# Designing a minibinder against a Fibrobacter PLD-like protein

The target is a PLD-like domain-containing protein from Fibrobacter sp. UWT2.

Target sequence: MEKSIAEQDSRLSAVEQRIDFFVKASQTPTGGILATGTRFDGLVLIADLVKSAKRSVVFIDPYATIEVLKFAAMRMKGVKAVIYSPRITPEFKEAVALHKKQYPDLDLKTMRTIHDRFLLIDDTVYHFGASFKDMGNEMTAYSVLNFVTPEEVIEKVQESTNA

Starting binder sequence: MSEEERDERFSALLHEFLVGMNELVKIAKEEGLSDEEVERMFDEIYEEFKKQIGNSPDREEIEEFFKFFKERVMKYLRKEAEKRQ

Computed backbone of the complex, before any changes:
């Protein structure tokens, strides 16, 4: 026997209300579910994530600067680091070279131009709403993306480099 | 608005979209939503997000990531449903 139409409508209506509420809350300018932290908490959050890595830390940042290297320096000994950015200046290359003298196992790679920011810690994908150079100054909000792997994200940001 | 400021706004908007997608995944698992129901609700979240981006030069990139994340969500939910059998 099929479920009643009224029963199906009630279930779907409740689900739609949950999604609609969540979507509309995320649009509020005063601190929806996306950002509630302070600048100090933002520094601690990123530092703790990097320090928690057991195998790898990958930064995907369209405007990678010295601040990303400061976070990368917090990784445990033996943890590999990779920085992907479409914009690699000679000054940043020099800063990376200096970093590697003290913290080896860092690669700097180019990627397609994108505007998204990800932090990949071992098998976990994090997305951030602010640049890593500004994390200690502004936002602490992030999302954990349980439906995608670090490898899939890396492939996506490099899609047009191997035609 | 500077290019960096525009990129920061875009990333914040995409983050809000990803938060909505995470909630959809949670609801789909809890309620046992069908593929068709999940796709419809995914599209509803995206339509609301598109209102915020308007005619932004970043719209094509957002649509590209929308398709990528939608495919990954659907694949993930199918795998999760198989584990419960």
């Amino acid at each position: 026997m099929e479920k009643s139409i009224a029963e199906q409508d009630s279930r779907l209506s409740a689900v739609e209300q949950r999604i609609d509420f969540f979507v509309k809350a995320s649009q509020t300018p005063t601190g929806g579910i996306l950002a509630t932290g302070t600048r100090f908490d933002g520094l601690v959050l990123i530092a703790d994530l990097v320090k928690s890595a057991k195998r790898s830390v990958v930064f995907i940042d369209p405007y990678a600067t010295i601040e990303v290297l400061k976070f990368a320096a917090m990784r445990m000994k033996g943890v590999k680091a990779v920085i992907y950015s479409p914009r690699i200046t000679p000054e940043f290359k020099e800063a990376v070279a200096l970093h590697k003298k003290q913290y080896p196992d860092l690669d700097l790679k180019t990627m397609r131009t994108i505007h998204d920011r990800f932090l990949l810690i071992d098998d976990t994908v994090y997305h951030f709403g602010a640049s890593f150079k500004d994390m200690g100054n502004e936002m602490t909000a992030y999302s954990v993306l349980n439906f995608v792997t670090p490898e899939e994200v890396i492939e996506k940001v490099q899609e047009s480099t191997n035609a | 608005m500077s290019e960096e400021e525009r990129d920061e706004r875009f990333s914040a908007l995409l983050h809000e979209f990803l938060v909505g997608m995470n909630e959809l995944v949670k609801i789909a698992k809890e309620e046992g939503l069908s593929d068709e129901e999940v796709e419809r609700m995914f599209d509803e979240i995206y339509e609301e997000f598109k209102k915020q981006i308007g005619n932004s030069p970043d719209r094509e990139e957002i649509e590209e990531f929308f398709k990528f994340f939608k495919e990954r969500v659907m694949k993930y939910l199918r795998k999760e449903a198989e584990k419960r059998q």

All structures and binding outcomes described here are model predictions, not measurements.

## Step 1: F69Y/V73I

With F69Y/V73I, predicted affinity increases greatly. Both positions lie in the binder's third helix and face a hydrophobic patch on the target. Phe69 touches target Phe118, Leu145 and Phe147, whereas Tyr69 trades Phe118 for Val148. Ile73, like the valine before it, rests against target Phe147, but with an extra carbon. A fuller fit to the patch may explain the gain, though the replacements cannot be credited separately. This design becomes the parent.

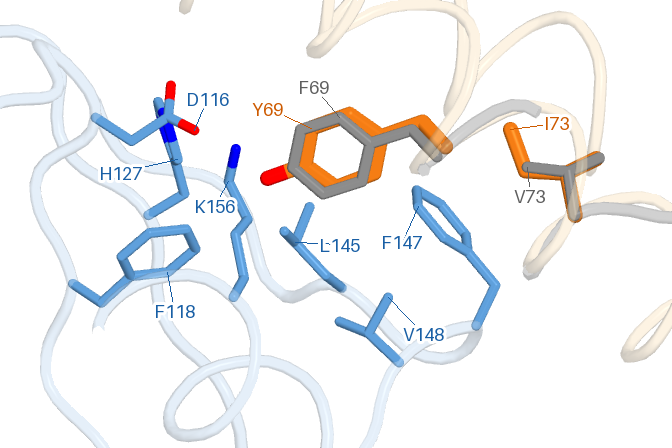
F69Y/V73I near target Phe118, Leu145, Phe147 and Val148, with old side chains in gray, new ones in orange and target residues in blue. Here and below, any dashes link polar atoms that lie close in one sampled model; some don't hold up in repeat predictions, and the text doesn't count them.

## Step 2: A12S/Q52L

A12S/Q52L is expected to make little difference. Position 12, in the first helix, only grazes target Gly129 as either alanine or serine. In the second helix, Leu52 lies against target Gln27 as the glutamine did. With the same partners on both sides, little changes, and the parent stays.

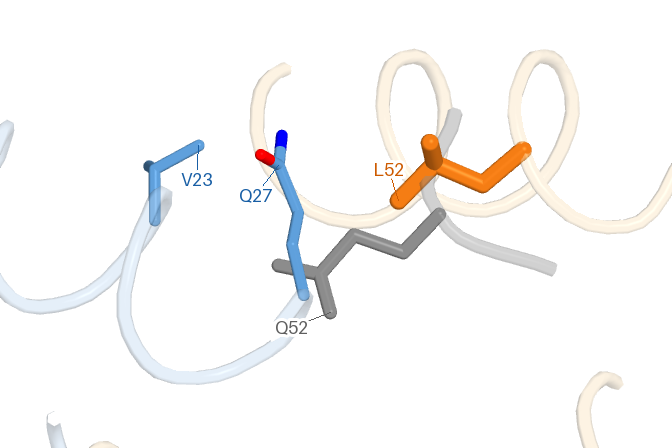
Q52L beside target Val23 and Gln27.

## Step 3: A12G/E16D/G32I/Y69F

The A12G/E16D/G32I/Y69F variant is predicted to bind worse and is dropped. Gly12 remains at the edge of target Gly129, Asp16 still meets target Ser26, and loop position 32 has no lasting target contact either way. Restoring Phe69 recovers target Phe118 but gives up Val148. This fits a preference for tyrosine, although glycine in a helix and isoleucine in a loop could also strain the binder's fold.

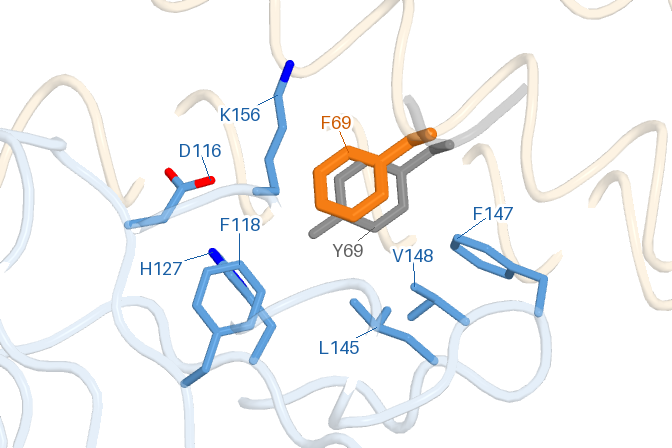
Y69F among target Phe118, Leu145, Phe147 and Val148.

## Step 4: H15W/E44R

H15W/E44R is expected to hurt. Binder His15 nestles against target His127, Phe128, Gly129, Ala141 and Tyr142, and hydrogen-bonds to both the backbone and side chain of Ser143. Tryptophan keeps the surrounding contacts but loses those bonds. Arg44 looks favorable, replacing a like-charge approach to target Glu16 with salt bridges to Glu16 and Asp20. The larger ring at 15 is therefore the likelier cost, and the parent is kept.

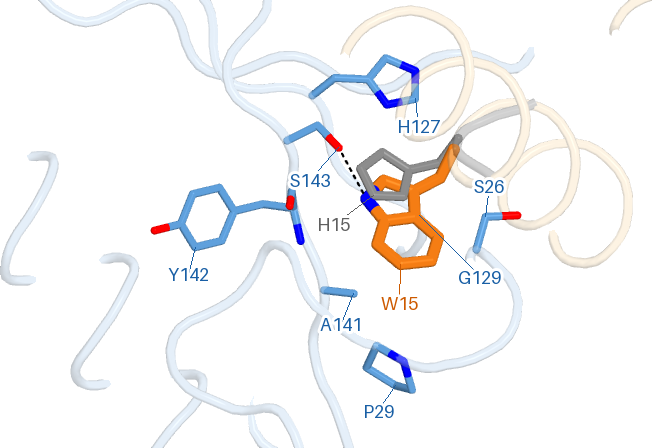
H15W near target His127, Gly129, Ala141, Tyr142 and Ser143.

## Step 5: S11Y/G32D

Predicted affinity decreases sharply with S11Y/G32D, so neither is carried forward. The small binder Ser11 hydrogen-bonds to target Arg117 and the backbone of His115. Tyrosine loses these bonds and spreads across target Pro62, Tyr63, His115 and Arg117, while binder Asp7 loses its hold on His115. The ring probably crowds a spot where the helix lies close to the target. Asp32 stays clear of the target, but an effect on the binder's loop cannot be excluded.

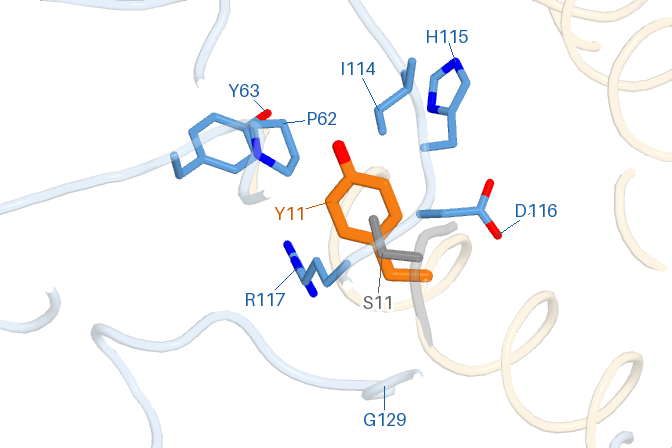
S11Y beside target Pro62, Tyr63, His115 and Arg117.

## Step 6: E16Q/L24Y

E16Q/L24Y yields what is expected to be a weaker binder. Gln16 leaves target Ser26 and only brushes Ala25. Leu24 sits against target Ile19, while Tyr24 finds no consistent partner, and binder Met41 also loses target Val15. An aliphatic side chain may fit this hydrophobic helix face better than a large polar ring. The parent stands.

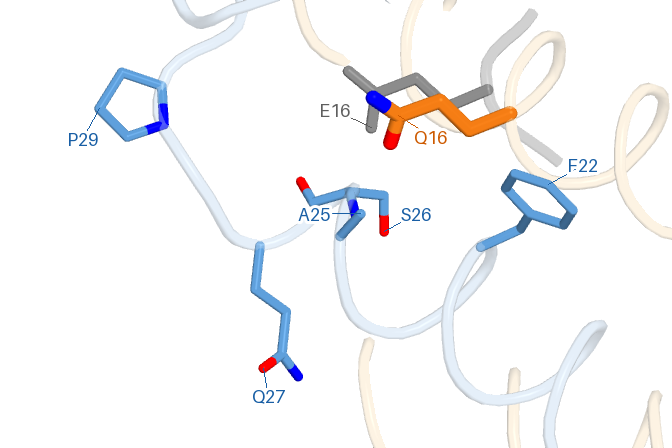
E16Q near target Ala25, Ser26 and Gln27.

## Step 7: D7L/E16T/E48I/Q52T

D7L/E16T/E48I/Q52T is about level with the parent by the score and is not adopted. Binder Asp7 hydrogen-bonds to target Tyr63 and His115, whereas leucine can only lean on His115. Thr16 and Thr52 keep target Ser26 and Gln27, respectively, and Ile48 adds target Asp20 to the existing Val23 contact. Either the Asp7 bonds matter little or the other replacements offset their loss.

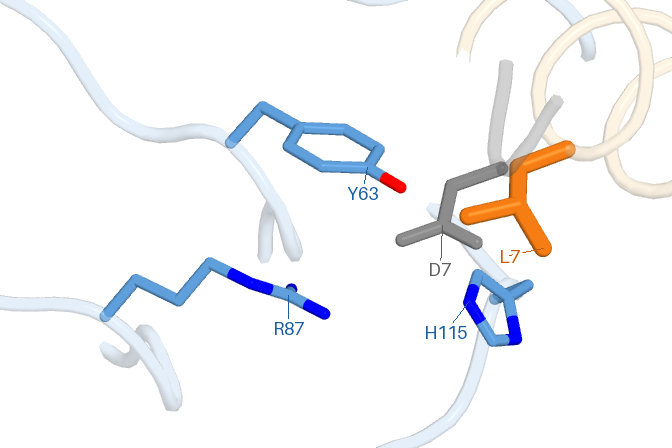
D7L with target Tyr63, Arg87 and His115.

## Step 8: L24R/E31R/I45L/I73D

L24R/E31R/I45L/I73D is predicted to bind far worse and is discarded. The model cannot place this variant reliably, so any explanation rests on the parent's contacts. Binder Leu24 and Ile73 lie against target Ile19 and Phe147, where charged side chains would be costly to bury. Arg31 would turn a salt bridge with target Arg11 into repulsion. Leu45 is a milder change, reshaping the side chain that meets target Ile19 and Val23.

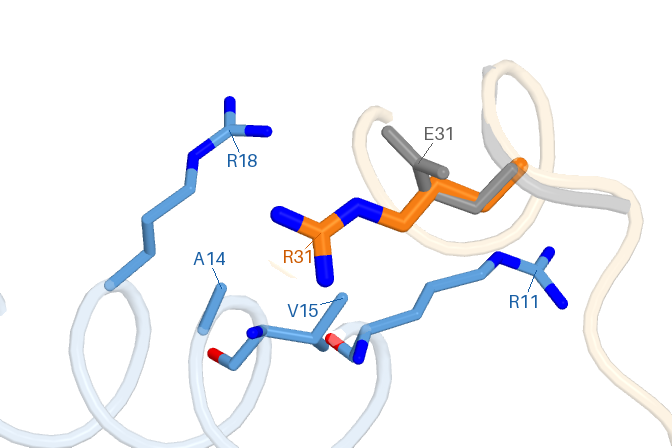
E31R, with the variant overlaid on the parent's pose, near target Arg11, Val15 and Arg18.

## Step 9: E30K/E31D/E37S/E64Y

Predicted affinity holds roughly steady with E30K/E31D/E37S/E64Y. Lys30 forfeits a salt bridge to target Arg18, Asp31 preserves the one to Arg11, and Ser37 retreats from Leu12. Tyr64 loses a salt bridge to target Arg112 but lies along Arg112, Lys156 and Glu159, hydrogen-bonding to Glu159 and the Lys156 backbone. Gains and losses may cancel, and the parent remains.

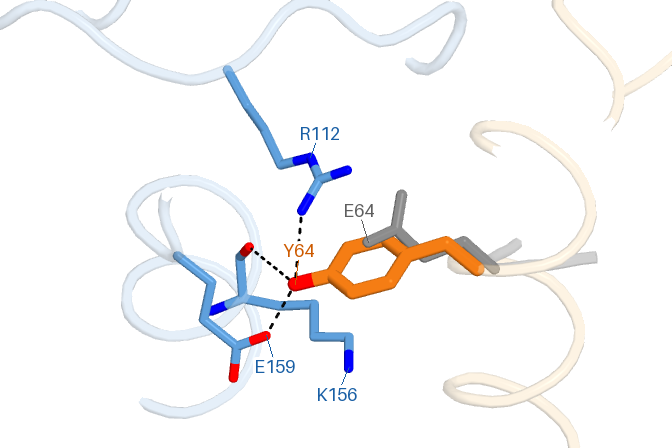
E64Y among target Arg112, Lys156 and Glu159.

## Step 10: E4D/E37H

E4D/E37H is expected to neither help nor hurt appreciably. The shorter Asp4 loses the salt bridge to target Lys133 and most of its contact with Tyr63. His37 takes over the glutamate's contact with target Leu12. A salt bridge near the end of a helix may be worth little because water competes for both charges. The parent is retained.

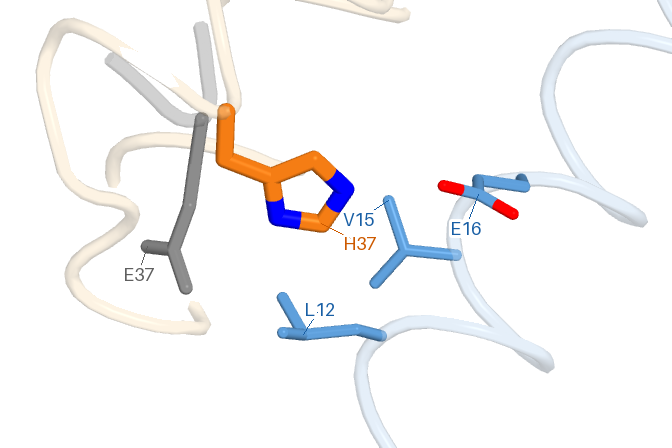
E37H next to target Leu12, Val15 and Glu16.

## Step 11: E31F/I73V

By the score, E31F/I73V is inferior, and it is set aside. Phe31 keeps a backbone hydrogen bond to target Arg11 and reaches Val15, but cannot form the salt bridge. Val73 still touches target Phe147 with a smaller side chain. Either could be responsible: the result fits both an acid at 31, which step 9 preserves, and the isoleucine introduced in step 1.

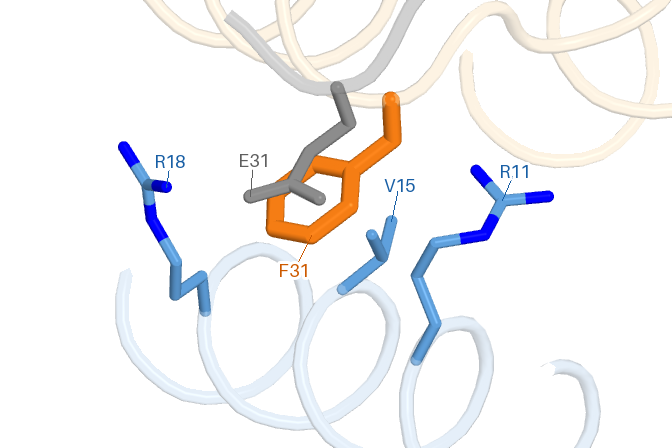
E31F beside target Arg11, Val15 and Arg18.

## Step 12: D7S/E8D/E16R/F65M

D7S/E8D/E16R/F65M is predicted to bind about as well as the parent, which stays. Ser7 gives up the hydrogen bonds to target Tyr63 and His115, while the acid at 8 switches its salt bridge from target Lys133 to Arg117. Arg16 leaves target Ser26 and hydrogen-bonds to the Val23 backbone. Met65 meets target Ile114 and Lys156, where phenylalanine met Asp116. As in step 7, Asp7 appears replaceable, at least alongside other changes.

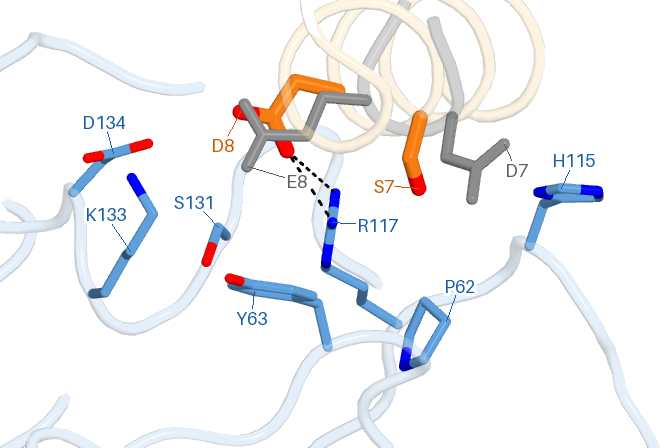
E8D/D7S near target Tyr63, His115, Arg117, Lys133 and Asp134.

## Step 13: A12K/E48F/D58V/E61I

No clear change in predicted affinity follows A12K/E48F/D58V/E61I. Lys12 stays on the fringe of target Gly129, and Phe48 extends from target Val23 to Gln27. Ile61 loses the glutamate's hydrogen bonds to target His115, but Val58 and binder Ile62 now touch that ring. Nonpolar contact may be substituting for polar bonds. The variant is not kept.

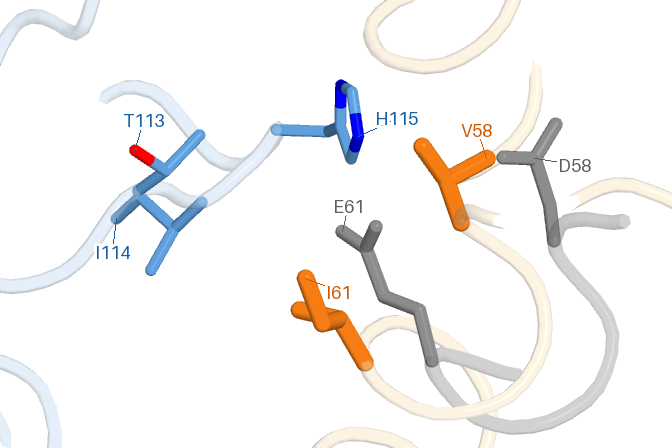
E61I/D58V with target Thr113, Ile114 and His115.

## Step 14: E3D/F10L

E3D/F10L is expected to help, and it becomes the parent. Position 3 only skims target Tyr63 with either acid, and Leu10 lies against target His115 as phenylalanine did. Nearby, binder Asp7 trades its hydrogen bond to target Tyr63 for a salt bridge to Arg117, and Ser11 gains a bond to the Gly129 backbone. The smaller leucine may let the helix settle differently, but similar shifts bring no net gain in step 9, so the contacts do not fully explain the result.

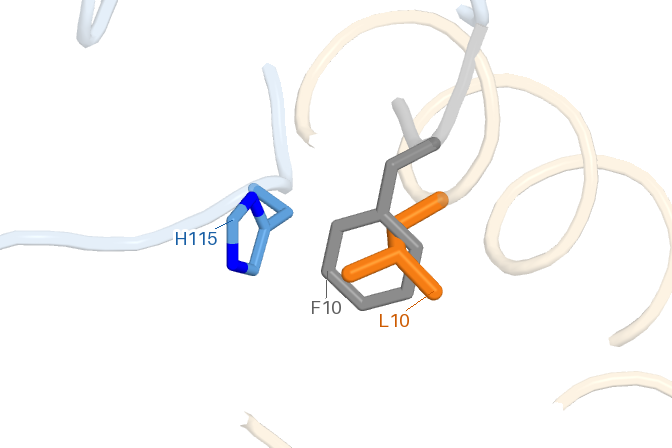
F10L against target His115.

## Step 15: H15Y/E44D/E64Q/F68Y

With H15Y/E44D/E64Q/F68Y, the design is predicted to bind worse, and the parent is kept. Tyr15 bonds to the backbone of target Tyr142 but, like tryptophan earlier, loses Ser143. Asp44 remains near the like-charged target Glu16. Gln64 drops salt bridges to target Arg112 and Lys156, while Tyr68 keeps Val148 and Lys156 and bonds to the Glu152 backbone. Enlarging His15 is again a suspect, though the lost salt bridges may contribute.

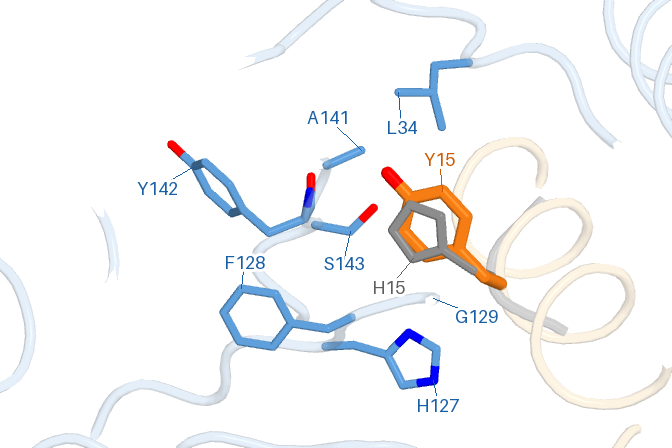
H15Y among target His127, Phe128, Gly129, Ala141, Tyr142 and Ser143.

## Step 16: E8Q/N22D

E8Q/N22D leaves predicted affinity essentially unchanged and is not adopted. Gln8 removes both an attraction to target Lys133 and a repulsion from Asp134. Asp22 loses the asparagine's hydrogen bond to the target Val144 backbone. Binder His15 also exchanges its Ser143 bonds for one to target His127. Histidine's apparent advantage may thus lie in its size and adaptable bonding more than in Ser143 itself.

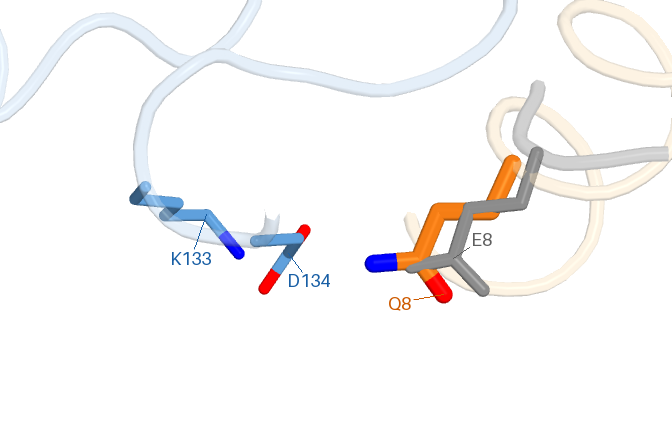
E8Q beside target Lys133 and Asp134.

## Step 17: S11G/E16R/E61I/F68W

S11G/E16R/E61I/F68W is expected to be a stronger binder and replaces the parent. Gly11 sheds the serine's hydrogen bonds, yet neighboring Ala12 now forms a backbone-to-backbone bond with target Gly129, suggesting a closer approach. Trp68 keeps target Val148, Glu152 and Lys156 and adds Val153. Arg16 loses firm contact with target Val23 and Gln27, and Ile61 stays peripheral near target Thr113. Both appear in earlier neutral variants, which points toward Gly11 and Trp68, although neither is tested alone.

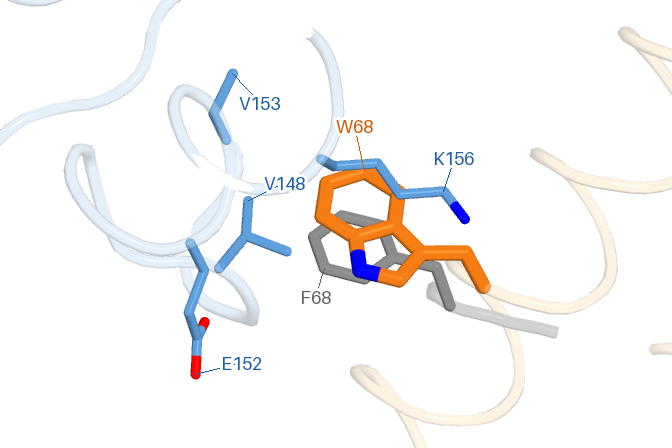
F68W against target Val148, Glu152, Val153 and Lys156.

## The resulting design

The best design carries E3D/F10L/S11G/E16R/E61I/F68W/F69Y/V73I. It is predicted to bind far better than the start, with a confidently modelled interface.

Final binder sequence: MSDEERDERLGALLHRFLVGMNELVKIAKEEGLSDEEVERMFDEIYEEFKKQIGNSPDREIIEEFFKWYKERIMKYLRKEAEKRQ

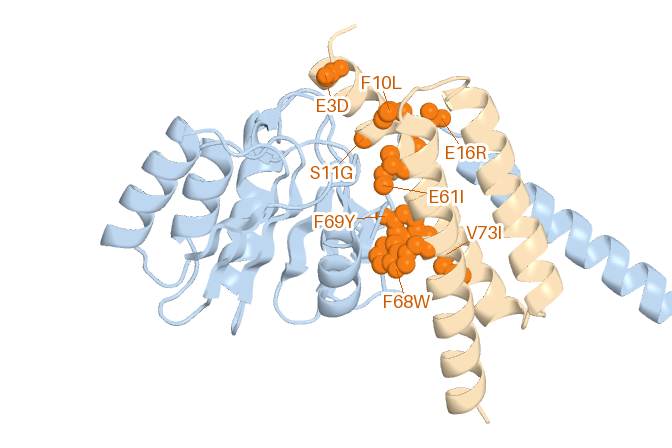
The whole final complex, with the target in pale blue, the binder in pale orange and side chains that differ from the start as orange spheres.

## What this target wants from a binder

The predictions favor a first helix that lies close to target His115, Arg117 and Gly129, with leucine at binder position 10, a very small residue at 11 and histidine at 15. Variants with a large ring at 11 or a larger one at 15 fare worse.

On the third helix, they favor Trp68, Tyr69 and Ile73 covering the hydrophobic surface around target Phe147, Val148 and Val153. Across the target helix bearing Val15, Ile19 and Val23, the best design retains nonpolar Leu24, Ile27, Met41 and Ile45, with an acid at binder position 31 pairing with target Arg11. Charges at binder positions 24 and 73, loss of the acid at 31 and replacement of loop Gly32 all occur only in poorer variants and are best avoided.

Binder positions 4, 7, 8, 37, 48 and 52 appear more tolerant. Since every step combines replacements, these preferences are inferences, but overall the predictions favor close fit and hydrophobic coverage over additional salt bridges.